Inositol-1-monophosphatase is an enzyme that removes the phosphate from inositol monophosphate. The site considered here lay mainly on two of its helices and the adjoining loops, near the N-terminus, and the binder was a 65-residue miniprotein with two helices. All structures and binding effects were predicted by computer, and none was measured.

Target sequence: MATRSPVLNIMIRAADKAAKSLKRDFGEVENLQVSKKGPADFVSAADRRAEKTLRQELSKARPEFGLLMEESAEQESRDDQHRRFIVDPLDGTTNFLHGLPHFAISIALEQRGEVIAGVVYDPIKEEMYWAEKGVGAYLNDRRIRVSSRDRLDNALIATGAPFKGKGDRPQFQAELDAVMANTAGIRRFGSAALDLAYVAAGRYEGFWERGLSPWDMAAGLILVREAGGFVGEIEGKAIRVDSPSIIAANAALEVTFQRLLQKAAKQAKTAQKASPDSANGSPGAQS

Starting binder: MTDAELMALYRALRDAYFALERRLRDDDDDDDDGGGRLSDEIWDAFTPIAFAIWDELERRERARR

Predicted complex (target, then binder):
């Protein structure tokens, strides 16, 4: 049964149609120099235009399925198998606004809490990543698999860094330091969906990030899994679309990479307790 | 029809649609007739057929148990 289903065809076509407006709007972004610290209005309009197309195409084809998107209230599933689409019309909004050609449309199909199909489309490179449970992972018409590299010191690792006062910066700095000390390099390109797609395609050996939303990672989960890779929570629990952390890896480096991150995070937590600069640091008041 | 013949038919219809869609898209940003409208009409005809074949294949797979 090595072929994509009709529902996956719907997802692919929806992504392809929405990509047309993103490519056109991206061509206009170079003319935004007069809007220097430009308001988020332009990227928000591009995102909403793509969202509108995706909603129209997906709802026309499967009006009974639920729909979860970043900018709008969740549409409840009326499907008796509890199917819903999880959609990010524009992953990599900062890249888009800055004219960096690295962003994607992400569409996942979830059934009863399990992601069973996914599409990540890079409209600039025209790279359609797709996967379906039991079918495998593909880039356009070519089967893809995670890398076979089995030495961490040869691994290329992707991540997303917390910024603007969000997330746990000391924890991330410890994780980053551990990865830098033990791998061939880090990439931080600004699209979690594409980072996961690149793990699935064997371009990266691993990826980690904390604080993602379901639409950032849902399609990537099935891509990595169907490419023969590992996805999970950094702290060891099974991954869900609402998990607070994600690690993805090729099969050979799963355990080594996960333990590296866990050790770094634990050491950062211990160092924060020993240095109470983030607490009300009275020496006599410790519990 | 055998399961292999049904699957070959589904694949042939799917591949023909996506090949045609690629050729029809892109040419008309007019508000009316064009490659986009014809592509939508063919998609709307293709999709029910694809699901009919797919659902029959799934029914046969369940019955084999």
């Amino acid at each position: 049964m090595a072929t994509r289903s009709p529902v996956l065809n719907i997802m692919i076509r929806a992504a392809d149609k929405a990509a047309k407006s993103l490519k056109r709007d991206f061509g206009e972004v170079e003319n935004l120099q007069v809007s220097k610290k430009g308001p988020a209005d332009f990227v928000s309009a591009a995102d909403r235009r793509a969202e509108k197309t995706l909603r129209q195409e997906l709802s026309k084809a499967r009006p009974e399925f639920g729909l979860l998107m970043e900018e709008s209230a969740e549409q409840e599933s009326r499907d008796d198998q509890h199917r819903r689409f999880i959609v990010d019309p524009l992953d990599g909004t900062t890249n888009f606004l800055h004219g960096l050609p690295h962003f994607a449309i992400s569409i996942a199909l979830e059934q009863r809490g399990e992601v069973i199909a996914g599409v990540v489309y890079d409209p600039i490179k025209e790279e359609m990543y797709w996967a379906e449970k039991g079918v495998g992972a593909y880039l356009n018409d070519r089967r893809i698999r995670v890398s076979s590299r089995d030495r961490l010191d040869n691994a290329l690792i992707a991540t997303g860094a917390p910024f603007k006062g969000k997330g746990d910066r000391p924890q991330f700095q410890a994780e980053l330091d551990a990865v830098m000390a033990n791998t061939a390099g880090i990439r931080r390109f600004g699209s979690a969906a594409l980072d996961l797609a690149y793990v699935a395609a064997g371009r990266y050996e691993g990826f980690w990030e904390r604080g993602l939303s379901p639409w950032d990672m849902a399609a990537g989960l099935i891509l990595v899994r169907e490419a023969g890779g590992f996805v999970g929570e950094i702290e060891g629990k099974a991954i869900r679309v609402d998990s607070p952390s994600i690690i993805a890896a090729n099969a050979a480096l799963e355990v080594t990479f996960q333990r590296l991150l866990q050790k770094a995070a634990k050491q950062a937590k211990t160092a924060q307790k020993a240095s109470p600069d983030s607490a009300n640091g009275s020496p006599g008041a410790q519990s | 029809m055998t399961d292999a013949e049904l699957m070959a038919l589904y694949r042939a219809l799917r591949d023909a649609y996506f090949a045609l869609e690629r050729r029809l898209r892109d040419d008309d940003d007019d508000d009316d007739d064009g490659g986009g409208r014809l592509s939508d009409e063919i998609w709307d005809a293709f999709t029910p057929i694809a699901f009919a074949i797919w659902d029959e294949l799934e029914r046969r797979e369940r019955a084999r148990r």

The site combined a small nonpolar patch, target Pro6, Val7 and Ile10, with polar neighbors such as Thr3 and Asn9 and basic ones such as Arg13, Lys17, Lys60 and Arg62. Each variant was built on the best design so far and compared with it. Swaps always refer to the binder, and their contact partners to the target.

The first variant was p.Ala50Arg/p.Phe51His, in the binder's second helix. Ala50 had rested against target Pro6, and Phe51 had covered Pro6, Val7, Ile10 and Arg62. The pair was expected to reduce affinity greatly and was dropped. No reliable binding pose emerged, plausibly because a nonpolar patch offers little to compensate polar side chains for the water they give up.

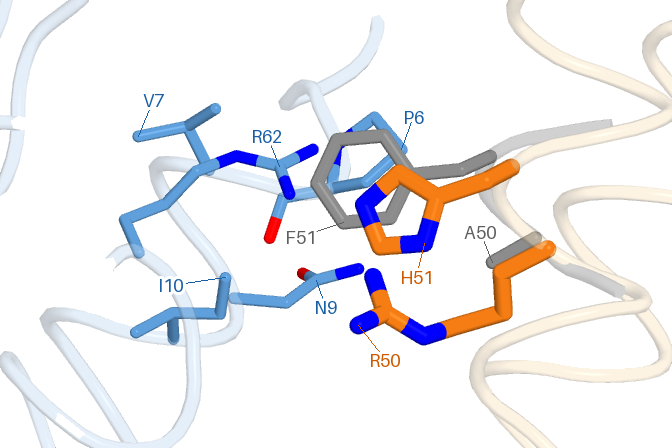
Binder p.Ala50Arg/p.Phe51His overlaid on the earlier pose near target Pro6, Val7, Ile10 and Arg62, with old side chains gray, new ones orange and target residues blue. Here and below, any dashes link polar atoms that lie close in one sampled model; a bond that most other predictions lack is treated as absent in the text.

In p.Tyr10Phe/p.Glu21Leu/p.Trp43Arg/p.Ala50Glu, both helices changed. Tyr10 had touched target Thr3 and Pro6 while hydrogen-bonding to Asn9 and the Arg4 backbone. Glu21 had sat near the like-charged Asp16, Trp43 against Asn9, Ile10 and Arg13, and Ala50 against Pro6. This was a far poorer predicted binder, with no dependable placement on the target. Losing the tyrosine hydroxyl and putting charges at two packing positions could each have contributed.

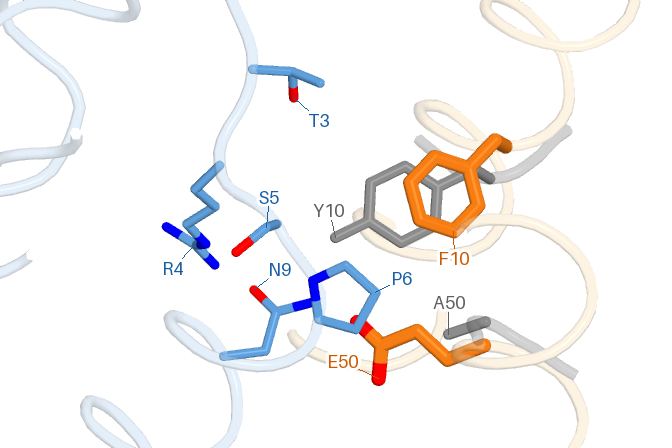
Binder p.Tyr10Phe and p.Ala50Glu overlaid on the earlier pose, beside target Thr3, Arg4, Pro6 and Asn9.

Next came p.Trp43Glu/p.Phe51Leu/p.Trp54His. These three aromatics had spanned the site, with Trp43 on target Asn9, Ile10 and Arg13, Phe51 on the nonpolar patch and Arg62, and Trp54 on Thr3, Ser5 and Pro6. Predicted affinity fell sharply, and the starting design stayed. The complex could not be modelled with confidence, perhaps because too much packing surface had gone at once.

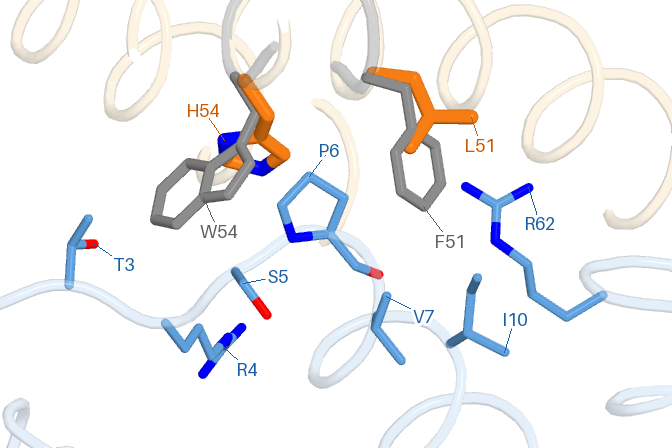
Binder p.Phe51Leu and p.Trp54His overlaid on the earlier pose, with target Thr3, Ser5, Pro6, Ile10 and Arg62.

The variant p.Gly36Glu/p.Phe51Leu changed a glycine that had no steady partner and the phenylalanine over target Pro6, Val7, Ile10 and Arg62. It was a better predicted binder, and both swaps were carried forward. Glu36 formed a salt bridge with target Lys20, while Leu51 kept all the old partners except Val7. Binder Thr47 also reached Ile10 and binder Asp55 paired with target Arg62, although binder Arg25 lost its bridge to Asp16. The smaller leucine may have let the helix settle closer, but its effect could not be separated from that of Glu36. Its success here suggested that the tryptophan swaps had been the trouble in the preceding variant.

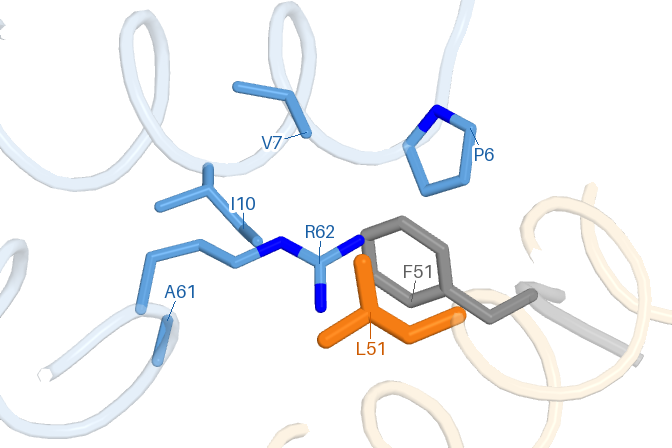
Binder p.Phe51Leu among target Pro6, Val7, Ile10, Ala61 and Arg62.

With p.Tyr10Leu/p.Tyr17Trp/p.Leu51Met, the swaps fell on Tyr10, which lay on target Thr3 and Pro6 and bonded to the Arg4 backbone, Tyr17, which hydrogen-bonded to Arg13, and Leu51, on Pro6, Ile10 and Arg62. They were expected to reduce affinity and were not kept. Leu10 retained only Pro6, Trp17 packed against Arg13 without a hydrogen bond, and Met51 added Val7. The lost tyrosine contacts probably outweighed the added packing.

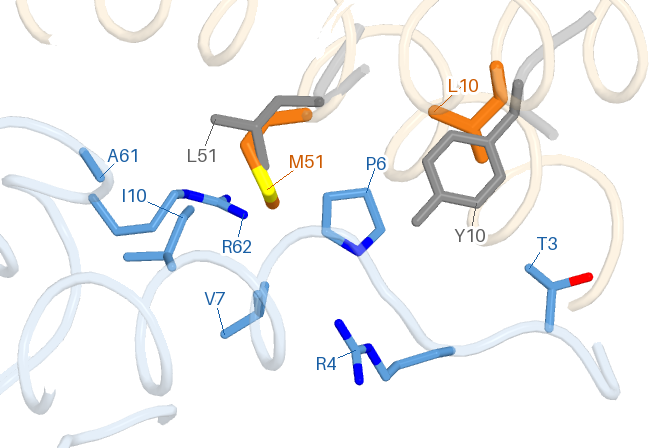
Binder p.Tyr10Leu and p.Leu51Met with target Thr3, Arg4, Pro6, Val7, Ile10 and Arg62.

The same two positions, Tyr17 by target Arg13 and Leu51 on Pro6, Ile10 and Arg62, changed in p.Tyr17Trp/p.Leu51Lys. The result was a much poorer predicted binder that lacked a credible pose. Since Trp17 had allowed a pose before, lysine was the likelier cause, bringing positive charge onto a nonpolar patch beside an arginine.

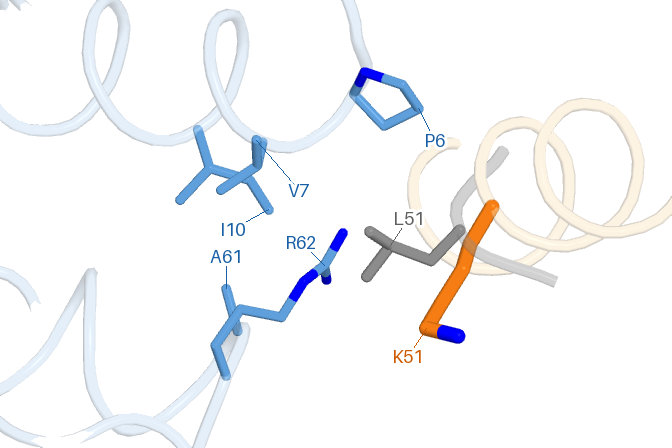
Binder p.Leu51Lys beside target Pro6, Val7, Ile10 and Arg62.

Before p.Glu21His/p.Glu36Arg/p.Trp54Tyr, Glu21 had grazed target Arg13, Glu36 had paired with Lys20, and Trp54 had covered Thr3, Ser5 and Pro6. A large loss of affinity was predicted, so the set was discarded. His21 still only brushed Arg13, Arg36 had no steady partner, and Tyr54 kept just Ser5 and Pro6. Reversing a charge near basic residues and shrinking the aromatic ring were both plausible costs.

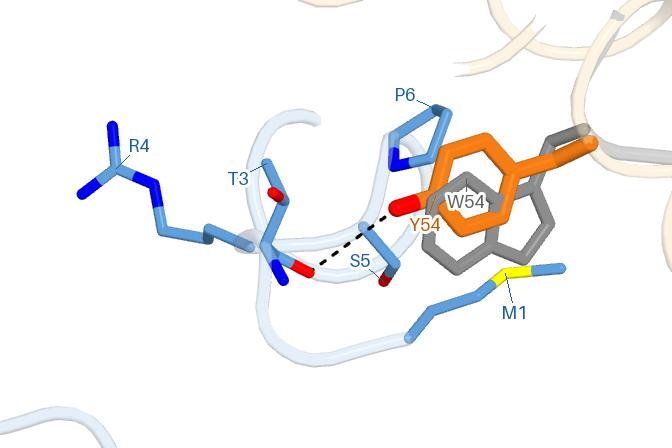
Binder p.Trp54Tyr near target Thr3, Ser5 and Pro6.

In p.Arg14Asn/p.Glu21Lys/p.Leu38Arg, the outgoing Arg14 had hydrogen-bonded to target Thr3, Glu21 had scarcely reached Arg13, and Leu38 had made no lasting contact. These swaps were expected to enhance affinity, and all three entered the best design so far. Asn14 hydrogen-bonded to target Asn9, while Lys21 and Arg38 held no steady partners. A neutral amide may have suited this basic neighborhood better than arginine, though the contacts did not clearly explain the gain.

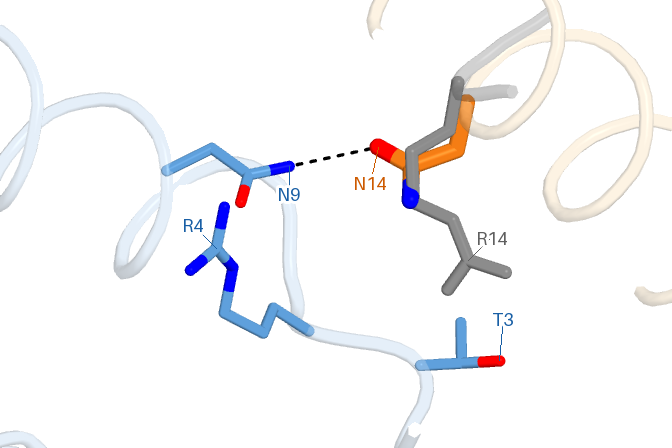
Binder p.Arg14Asn with target Thr3, Arg4 and Asn9.

The variant p.Asp40Asn/p.Ala50Glu/p.Leu51Trp/p.Asp55Glu altered the second helix. Asp40 had formed salt bridges with target Arg13 and Lys17, and Asp55 with Arg62, while Ala50 lay on Pro6 and Leu51 on Pro6, Ile10 and Arg62. It was a far poorer predicted binder and was set aside. Asn40 kept its partners through hydrogen bonds only, Glu50 bonded to Asn9, Trp51 traded Ile10 for Val7, and Glu55 hardly reached Arg62. Binder Asp44 also lost target Lys60, and binder Thr47 lost Ile10. Bulkier side chains may have displaced the helix just as its charge pairing weakened.

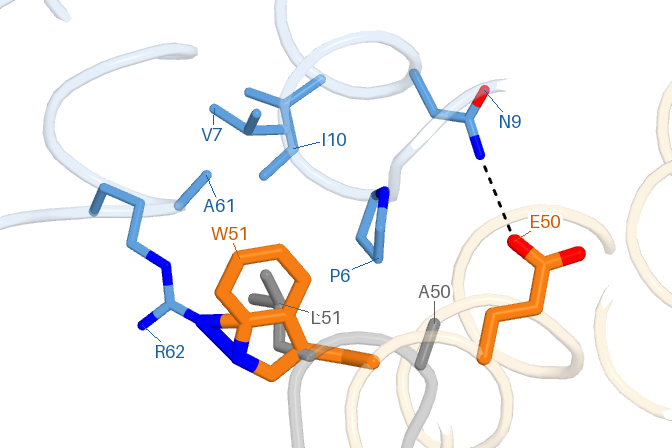
Binder p.Ala50Glu and p.Leu51Trp near target Pro6, Val7, Asn9, Ile10 and Arg62.

Neither residue replaced in p.Asp29Gly/p.Gly35Arg, one in the connecting loop and one early in the second helix, had steadily touched the target. Predicted affinity was essentially unchanged, and the swaps were not adopted. The new residues found no partners either, which probably explained the indifference. Elsewhere, binder Glu36 gained target Lys17 and Leu51 lost target Arg62.

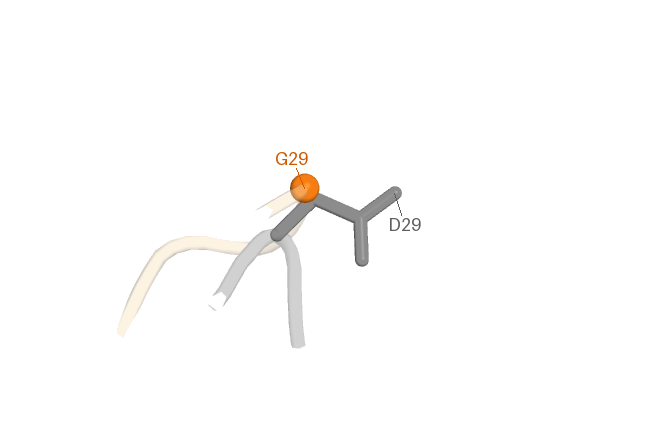
Binder p.Asp29Gly, with no target residue close enough to be drawn.

The four residues changed in p.Ala16Val/p.Ile42Leu/p.Phe46Tyr/p.Arg60Gln, spread over both helices, likewise had no steady target contacts. This variant was a better predicted binder and became the best design so far. Only Tyr46 gained a partner, hydrogen-bonding to target Asn9, while binder Asn14 and Phe18 loosened from Asn9 and Tyr17 lost its bond to Arg13. The added hydroxyl was a plausible contributor, but the other swaps might have helped through the binder's own fold.

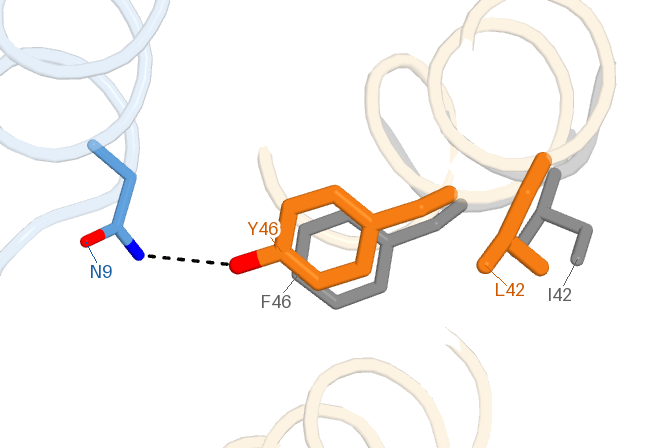
Binder p.Ile42Leu and p.Phe46Tyr, with target Asn9.

For p.Asn14Ser/p.Leu24Ile, both in the first helix, Asn14 by then only skimmed target Arg4 and Asn9, and Leu24 had no steady partner. The variant was a comparable predicted binder and was not retained. Neither new residue engaged the target, suggesting that little now depended on these positions.

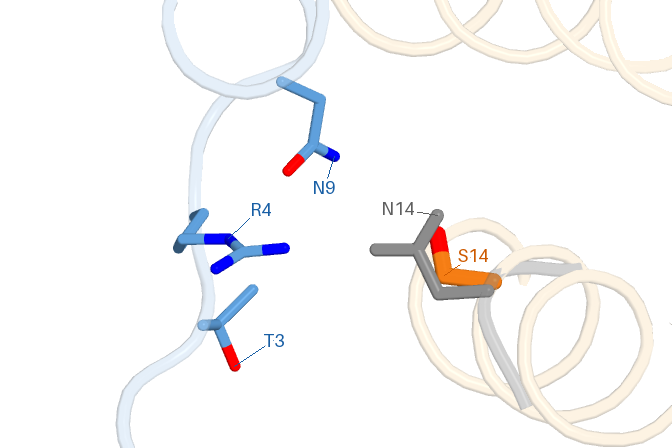
Binder p.Asn14Ser near target Thr3, Arg4 and Asn9.

In p.Phe18Gly/p.Leu51Glu/p.Arg62Lys, Phe18 had lightly touched target Arg4 and Asn9, Leu51 had packed against Pro6, Ile10 and target Arg62, and the binder's own Arg62 had grazed Gln81. The combination was expected to reduce affinity and was rejected. Gly18 and Lys62 had no steady contacts. Glu51 kept Pro6 and formed a salt bridge with target Arg62 but left Ile10. Binder Thr47 also lost Ile10, Ala50 lost Pro6, and Tyr10 lost its bond to Asn9. The new bridge apparently did not repay the lost packing, and glycine may also have weakened the first helix.

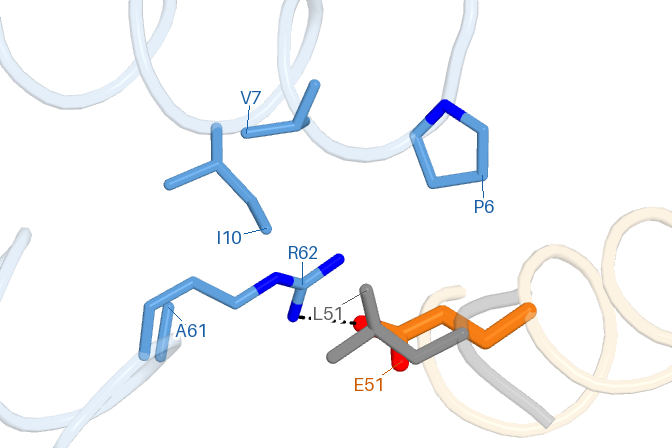
Binder p.Leu51Glu among target Pro6, Val7, Ile10 and Arg62.

The variant p.Asp40Phe/p.Trp43Arg/p.Asp44Asn/p.Trp54Tyr replaced Asp40, paired with target Arg13 and Lys17, and Asp44, paired with Lys60. It also replaced Trp43, on Asn9, Ile10 and Arg13, and Trp54, on Ser5 and Pro6. Predicted affinity dropped steeply, and no trustworthy pose remained. Removing two acids and adding an arginine probably clashed with this basic surface, on top of losing both tryptophans.

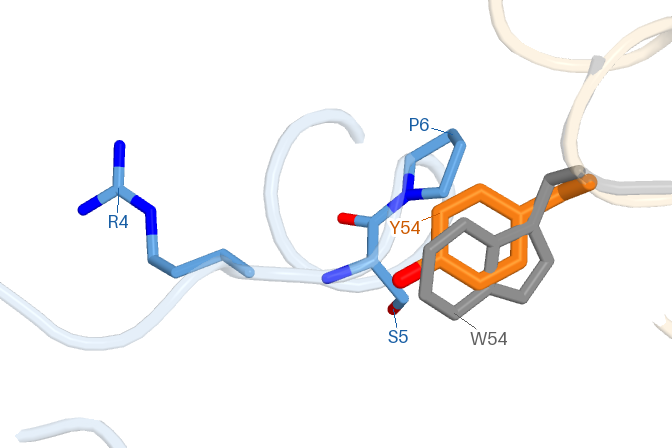
Binder p.Trp54Tyr overlaid on the earlier pose, beside target Arg4, Ser5 and Pro6.

The best design overall therefore carried p.Arg14Asn/p.Ala16Val/p.Glu21Lys/p.Gly36Glu/p.Leu38Arg/p.Ile42Leu/p.Phe46Tyr/p.Phe51Leu/p.Arg60Gln. It was a far better predicted binder than the start, with a confidently modelled interface.

Final binder: MTDAELMALYRALNDVYFALKRRLRDDDDDDDDGGERRSDELWDAYTPIALAIWDELERQERARR

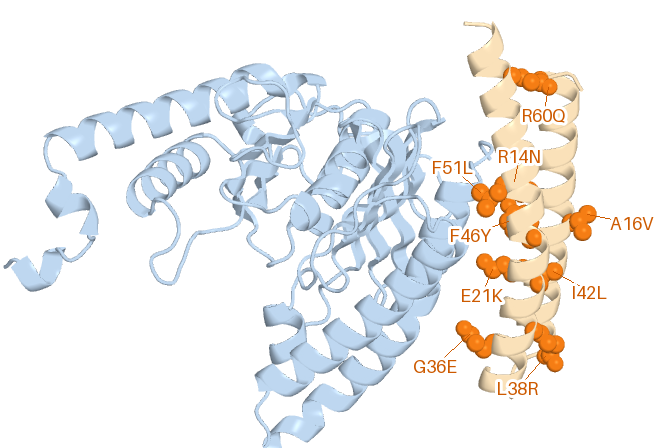
The whole final complex, with the target pale blue, the binder pale orange and side chains that differ from the start as orange spheres.

Although no swap was tested alone, the predictions favored a nonpolar core: binder Trp43 and Thr47 on target Ile10, small Ala50 and broad Trp54 on Pro6, and medium-sized Leu51 across both. Binder Tyr10 and Tyr46 supplied hydrogen bonds to target Asn9, with Tyr10 also packing against Thr3 and Pro6. Around this core they favored acids facing the target's basic residues, with binder Asp40 at Arg13 and Lys17, Asp44 at Lys60, Asp55 at Arg62 and Glu58 at Arg83. Glu36 was retained, but its bridge to target Lys20 was absent from the final model. The predictions argued against charge at binder positions 43, 50 and 51, bulky replacements at 50 and 51, losing Tyr10 or either interface tryptophan, and neutralizing or reversing the acids that met this positively charged rim.